# A helical minibinder and an InsJ-like domain

Our target was a bacterial protein containing a helix-turn-helix domain like that of InsJ, from insertion element IS150.

Target sequence: MAKGKKPDQKARELKRTGTLNSRPDSISDALFRQNPFFDPKDLLQARYEMLRRHDVEGISIVDVATRFGVSRPTFYQTQAAFRQAGLSGLLPKHRGPKGGHKLSSRVIEYVRSLRAAELGLTTVACIKAVQEKFGISVHRRSLERALASKKKPRRPA

Starting minibinder, 70 residues: MEEDVRELRRQLAEISERYKAPVVQKLVEKLNAQVNFLLEVMAISGEDARPAIEFLQRLVEQIKEDAPRQ

A model of the two together, with the target as the first chain:
């Protein structure tokens, strides 16, 4: 990885803003590999360029998804988010769990689907899965509150 | 490159002044940081700055389209 340079500070900034790409090595695009300004660790840069390559340069969805290390469903989700909300749609749903409108219903439904598929899944495991799927860090108590406040009943303690 | 950077900074400042929505402010902050990083990279690498400048210009234009909806 980056060594002995400002990589820690930039990675911390990207993590703080919720835009850190946890899989930068999966991006094989030449611009992101060769030009020092283009950073595979920056999800906003990567997502915007991926969509532009398809929309403006005519590169196929299969090819851009491969170059940018995403699945085709992820490409379509990213494209839809951009069409709906512009650049803000390319940011993670929430920068973090703090703030008045914390966990979106999509995140909550994802966690519930995981627990439906695997009984006894710990809250810590759910937090890791949310981080991997949505790129957000969630405190255990925030997730537990959100699950309790949705339609799904909690087990009696 | 200096003229382009100066114009990018001016546009970002204007956007930040006009649109107070938190998401717009976050995007402006992020782009200002990228403009600063561009200056550092170009001072060292000698790489062509045009792709980075064009990228930043496109994002600034996109923020201008998005911001009124916030």
């Amino acid at each position: 990885m980056a060594k002995g340079k400002k990589p820690d500070q930039k990675a911390r900034e990207l993590k703080r803003t919720g835009t850190l790409n946890s899989r930068p090595d999966s991006i094989s695009d030449a611009l992101f590999r060769q030009n020092p300004f283009f950073d595979p660790k920056d999800l906003l840069q990567a997502r915007y360029e991926m969509l532009r390559r398809h929309d403006v340069e005519g590169i196929s969805i299969v090819d851009v998804a491969t170059r940018f290390g995403v699945s085709r469903p992820t490409f379509y989700q990213t494209q839809a988010a951009f069409r709906q909300a512009g650049l803000s749609g390319l940011l993670p749903k929430h920068r973090g769990p703090k703030g008045g409108h914390k966990l979106s219903s999509r995140v909550i439904e994802y966690v519930r689907s995981l627990r439906a598929a695997e009984l006894g899944l710990t809250t810590v495991a759910c937090i890791k899965a949310v981080q991997e799927k949505f790129g957000i860090s969630v405190h255990r108590r925030s997730l537990e509150r959100a699950l309790a406040s949705k339609k799904k009943p909690r087990r009696p303690a | 490159m200096e003229e382009d950077v100066r114009e990018l900074r001016r546009q970002l400042a204007e956007i930040s002044e006009r649109y107070k929505a938190p998401v717009v402010q976050k995007l402006v902050e992020k782009l200002n940081a990228q403009v600063n990083f561009l200056l550092e990279v170009m001072a060292i690498s000698g790489e062509d700055a045009r792709p980075a400048i064009e990228f930043l210009q496109r994002l600034v234009e996109q923020i201008k389209e998005d911001a009124p909806r916030q």

The site ran from a target loop carrying Pro36, Phe37, Phe38 and Asp42, across a helix bearing Leu44, Gln45 and Tyr48, to a patch around Leu87. The binder faced it with helices 2 and 3. Every structure and binding verdict here came from prediction, and none was measured. Each mutant was made from, and compared with, the best design so far, the incumbent.

## The middle of helix 2

We began with Q34W. The binder's Gln34 lay against target Phe37 and Gln45 and hydrogen-bonded to Asp42. In the prediction, the Q34W variant looked like a better binder, and it became the incumbent. Tryptophan kept those contacts and added packing against target Asp42 and Leu44. In this setting it may have helped by covering more surface while still donating a hydrogen bond.

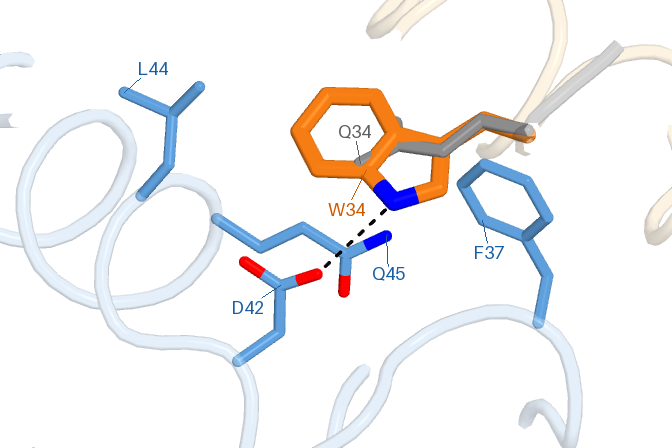
Q34W, with the old side chain gray, the new one orange, and target Phe37, Asp42, Leu44 and Gln45 blue. Throughout, dashed lines are the polar contacts of just the one model drawn; the text counts only contacts that most of the models share.

## Helix 3 and the edges of the site

Next came A52I with R58E. Binder Ala52 touched target Phe37, while Arg58 leaned on target Tyr48 and the like-charged Arg52. Introduced into this binder, the pair was a large predicted setback. Ile52 still met target Phe37, and Glu58 hydrogen-bonded to target Tyr48 but sat near Glu49, trading one like-charge encounter for another. Either that repulsion or crowding at binder position 52 could have been responsible.

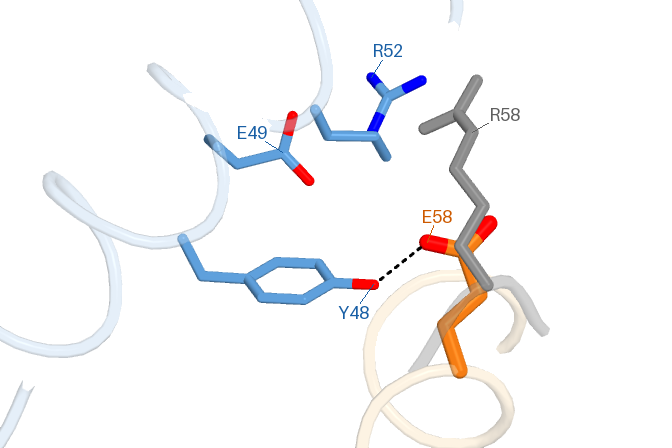
R58E beside target Tyr48, Glu49 and Arg52.

Another mutant combined A52T and F55L. Binder Ala52 rested on target Phe37, and Phe55 spanned target Phe37, Phe38, Gln45, Tyr48 and Glu49. The computed verdict, in short, was a large setback. Threonine kept alanine's contact, but leucine reached only target Phe38 and Tyr48. Losing the broad ring was a plausible cause, though the swaps were not separated.

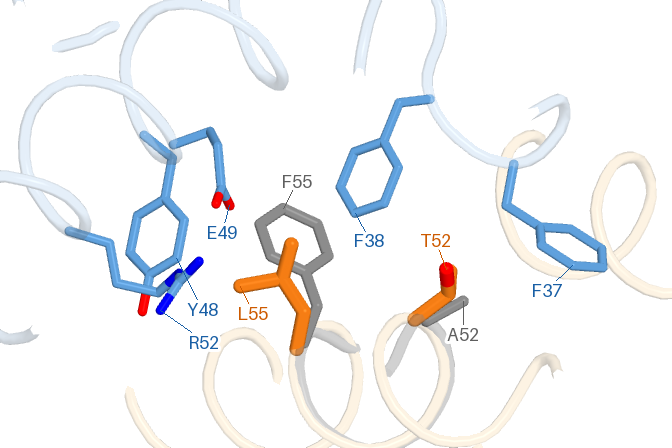
F55L and A52T near target Phe37, Phe38 and Tyr48, with the old binder laid onto the new pose.

F55S and L56Y changed that same ring and its binder neighbour Leu56, which touched target Phe37. For predicted binding, the pair was very harmful. Ser55 met target Phe38 and hydrogen-bonded to Glu49, while Tyr56 only grazed target Phe37 and Gln45. Apparently, an aromatic ring next door could not stand in for the one removed.

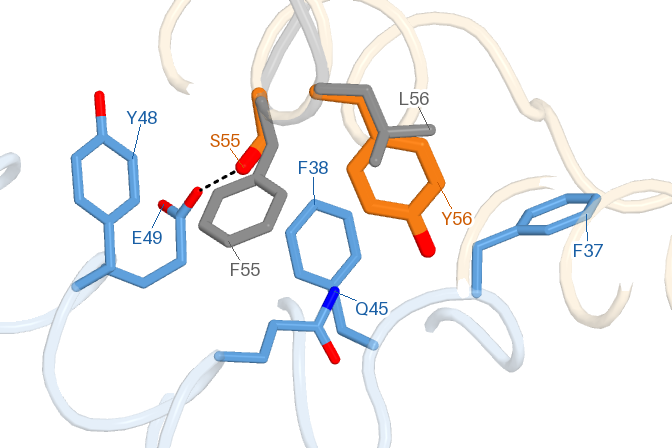
F55S and L56Y among target Phe37, Phe38, Gln45, Tyr48 and Glu49.

V23S and D66F sat at one end of the site, where binder Val23, on helix 2, touched target Ser88. Binder Asp66 met target Gly86 and hydrogen-bonded to the backbone of Leu87. Think of this pair as neutral for modelled binding, so the incumbent stayed. Ser23 hardly reached target Ser88, while Phe66 settled against target Ala85 and Ser88. New packing may have offset the lost hydrogen bond.

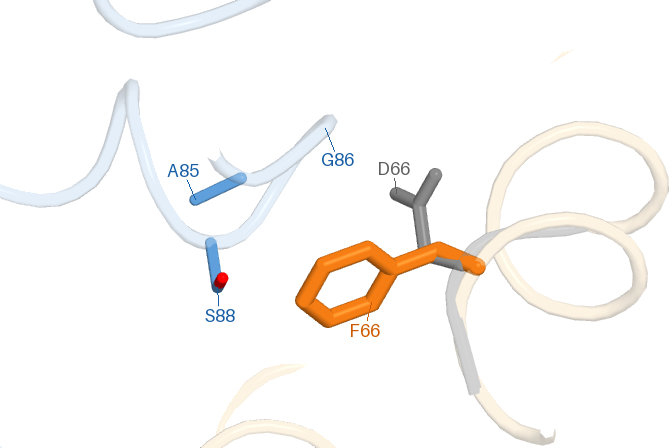
D66F beside target Ala85, Gly86 and Ser88.

F55I changed only the binder ring that stretched from target Phe37 and Phe38 to Gln45, Tyr48 and Glu49. In the model, this variant looked like a far worse binder than the incumbent. Isoleucine touched target Phe38, Tyr48, Glu49 and Arg52 but, like leucine and serine, missed Phe37 and Gln45. Being hydrophobic was apparently not enough: this position seemed to need the reach of a flat ring.

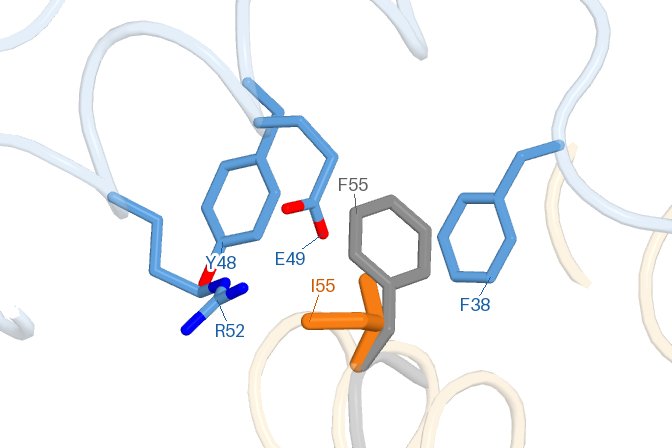
F55I with target Phe38, Tyr48, Glu49 and Arg52.

Then came P51L with R58I. In the incumbent, Pro51 touched target Leu31, and Arg58 lay against target Tyr48 and Arg52. Introduced together, the swaps were predicted to be neutral and were not kept. Leu51 only brushed target Leu31, Asn35 and Phe38, while Ile58 held on to target Tyr48. Removing the pairing of positive charges brought no net gain, suggesting it had cost little.

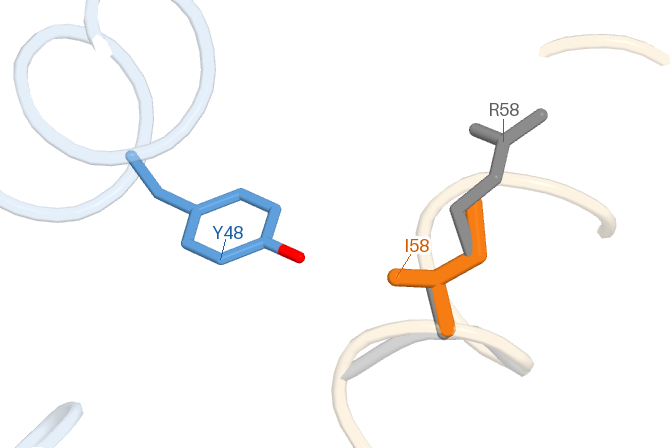
R58I next to target Tyr48.

D48Q and Q62W followed. The backbone of binder Asp48 hydrogen-bonded to target Asn35, and Gln62 rested on target Phe82 and Leu87. In summary, the computed change was neutral, and the incumbent stood. Both new residues retained those contacts. Gln48 added a hydrogen bond to the backbone of target Gln34 and touched Pro36, while Trp62 packed against and hydrogen-bonded to target Tyr48. Losses elsewhere, including binder Arg58's contact with that tyrosine, may have cancelled the gains.

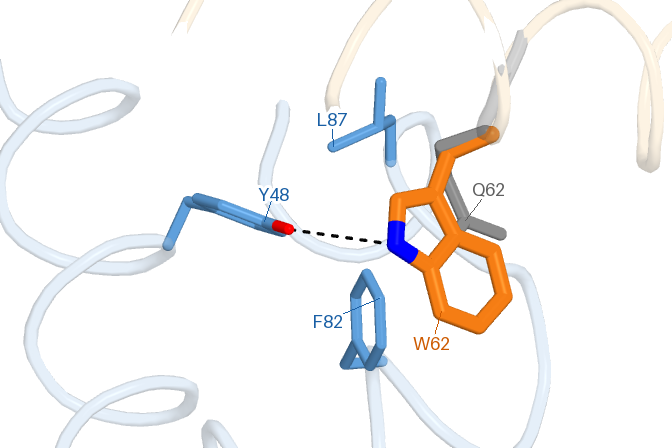
Q62W with target Tyr48, Phe82 and Leu87.

## The flank of helix 2

K30I and A33I lay a helical turn apart. Binder Lys30 formed a salt bridge with target Asp42 and touched Leu44, whereas Ala33 had no consistent partner. For predicted binding, the pair was beneficial, and both swaps joined Q34W in the incumbent. Ile30 lay against target Thr17 and Leu44, Ile33 reached target Glu13, and binder Glu29 gained a salt bridge to target Arg16. Spreading onto this target helix probably outweighed the lost lysine bridge, though neither swap could be credited alone.

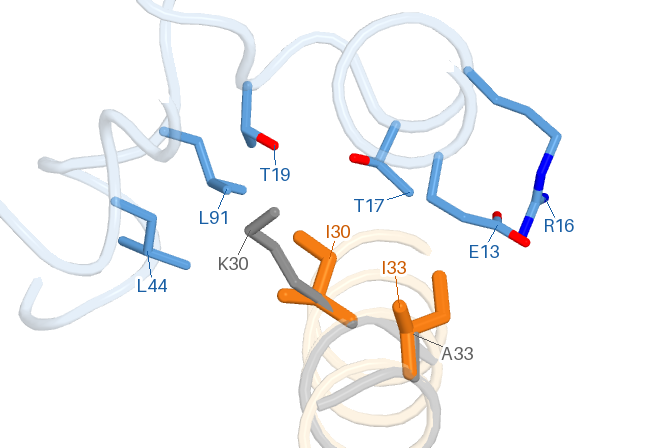
K30I and A33I facing target Glu13, Arg16, Thr17 and Leu44.

## Against the target's Asn35 loop

A52F put a ring in place of the binder methyl group that touched target Phe37. Think of it as a large downgrade to predicted binding. Phe52 itself touched more, reaching target Asn35, Phe37 and Phe38. But binder Asp48 lost its backbone hydrogen bond to target Asn35 and its packing against Asn35 and Pro36. The extra bulk likely wedged the loop away from helix 3.

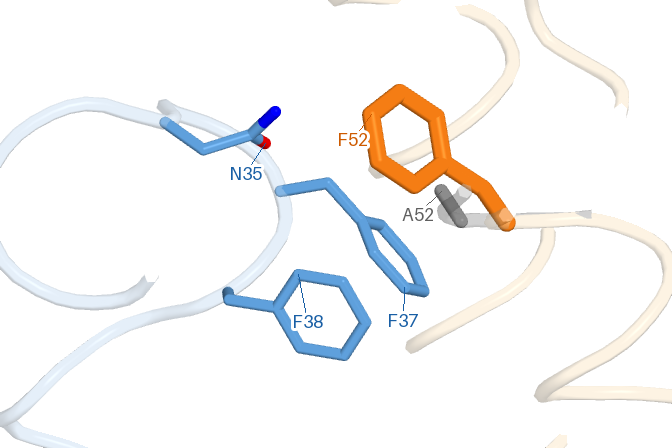
A52F beside target Asn35, Phe37 and Phe38.

A52E placed a charged side chain at that same contact with target Phe37. The modelled variant looked like a worse binder than the incumbent. Glu52 kept the contact and hydrogen-bonded to target Asn35, yet binder Asp48 again lost its hold on the loop. Every replacement for this alanine had been larger, so limited room seemed the simplest explanation.

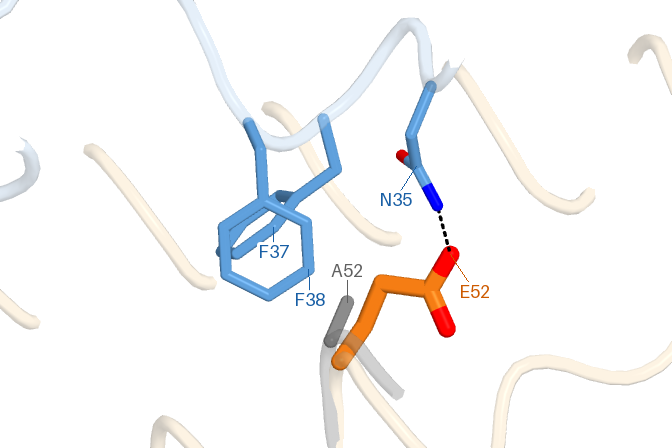
A52E beside target Asn35, Phe37 and Phe38.

## Around the target's Asp42 and Leu87

W34N replaced the binder tryptophan that lay against target Phe37, Asp42, Leu44 and Gln45 and hydrogen-bonded to Asp42. Introduced into this binder, it was neutral for computed binding and was not kept. Asn34 touched target Phe37 and hydrogen-bonded to both Asp42 and Gln45. With the two isoleucines now present, polar contacts could apparently substitute for the large ring.

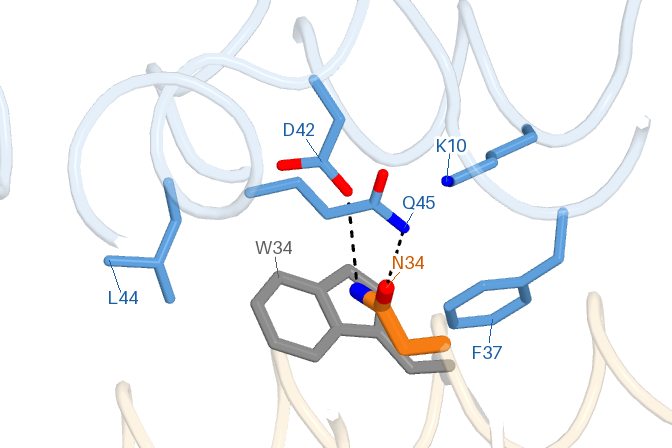
W34N among target Phe37, Asp42, Leu44 and Gln45.

V23T altered the binder valine resting on target Ser88. The prediction, in brief, was a neutral change, leaving the incumbent in place. Threonine kept the contact, and binder Leu27 and Gln70 also reached that serine. Its branched shape resembles valine's, which probably sufficed at this edge.

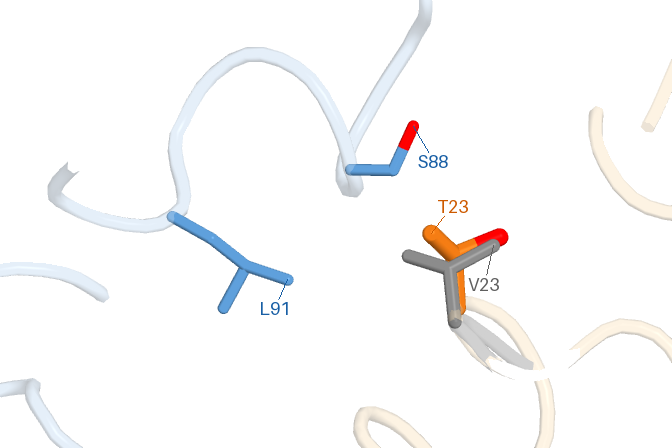
V23T near target Ser88 and Leu91.

L27F came with A52L. Binder Leu27 nestled against target Leu87 and Leu91, and Ala52 against target Phe37. For binding, the pair was predicted to be very harmful. Phe27 added target Leu44 and Ser88, and Leu52 added target Phe38, but binder Asp48 once more let go of target Asn35 and Pro36. That pattern pointed to crowding at position 52, without clearing the swap at 27.

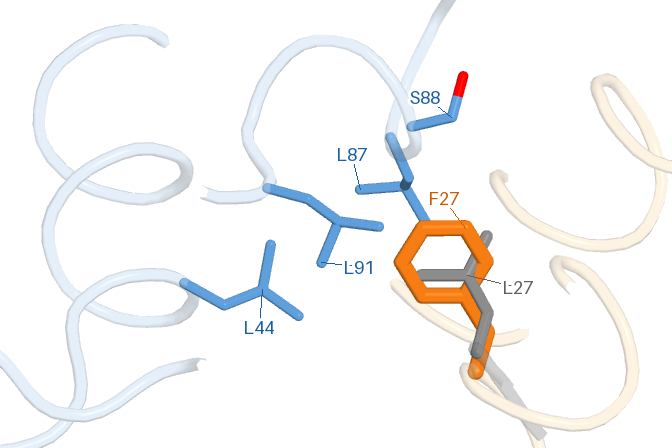
L27F among target Leu44, Leu87, Ser88 and Leu91.

Q62Y changed the helix 3 glutamine lying on target Phe82 and Leu87. Think of it as a downgrade to expected binding. Tyrosine kept both partners and reached target Gly86, which binder Asp66 no longer touched. The contacts did not clearly explain the drop, especially as the larger tryptophan had been tolerated here in a double mutant.

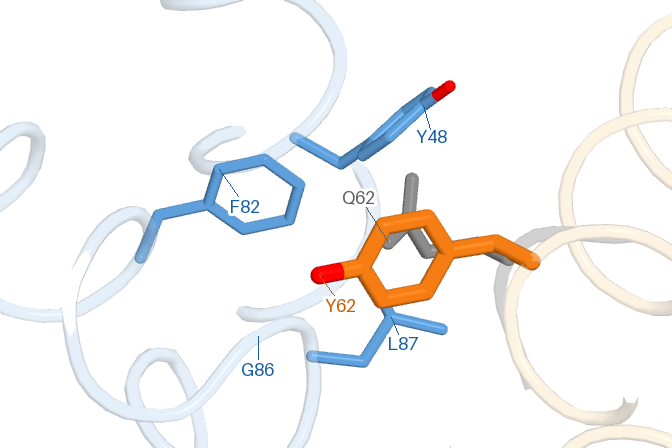
Q62Y with target Tyr48, Phe82, Gly86 and Leu87.

W34K returned to the binder tryptophan covering target Phe37, Asp42, Leu44 and Gln45. In the prediction, this variant looked like neither a better nor a worse binder, and the incumbent stayed. Lys34 touched target Phe37 and formed a salt bridge with Asp42, an attraction that may have compensated for the reduced packing.

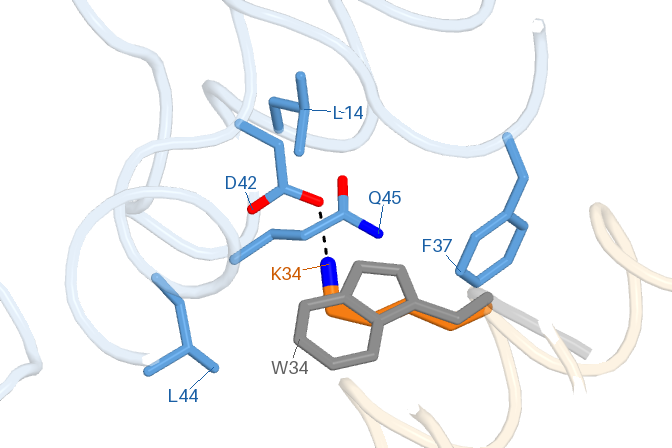
W34K among target Phe37, Asp42, Leu44 and Gln45.

## The whole interface

The best design overall carried Q34W, K30I and A33I, and was predicted to bind far better than the start, with a confidently modelled interface.

Final sequence: MEEDVRELRRQLAEISERYKAPVVQKLVEILNIWVNFLLEVMAISGEDARPAIEFLQRLVEQIKEDAPRQ

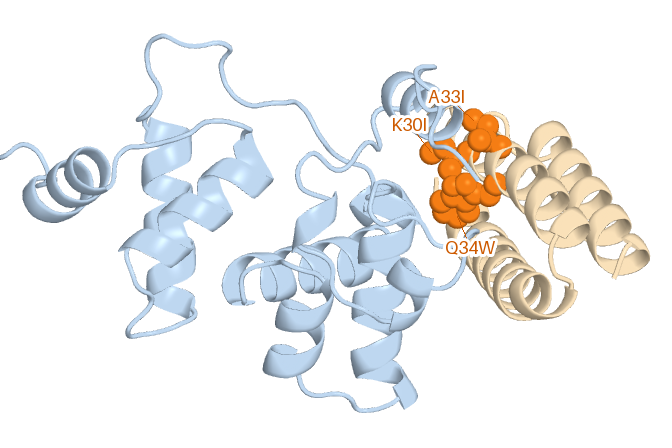
The final complex, with the target pale blue, the binder pale orange, and side chains that differ from the start as orange spheres.

So what did this target want? On helix 3, the predictions favored phenylalanine at binder position 55, bridging the target's Phe37 loop and Tyr48 helix, and a small alanine at 52, which seemed to let binder Asp48 reach target Asn35. Binder Leu27, Leu59 and Ile63 supplied a hydrophobic surface for target Leu87, though none was tested alone.

On helix 2, they favored the isoleucine pair at 30 and 33, facing target Thr17 and Glu13. Position 34 suited a side chain that touched target Phe37 and offered Asp42 a polar partner: tryptophan outranked glutamine, while asparagine and lysine roughly matched tryptophan once the isoleucines were in place.

The predictions argued against losing the ring at 55, putting tyrosine at 62, or enlarging the side chain at 52, even when the larger residue made more contacts of its own.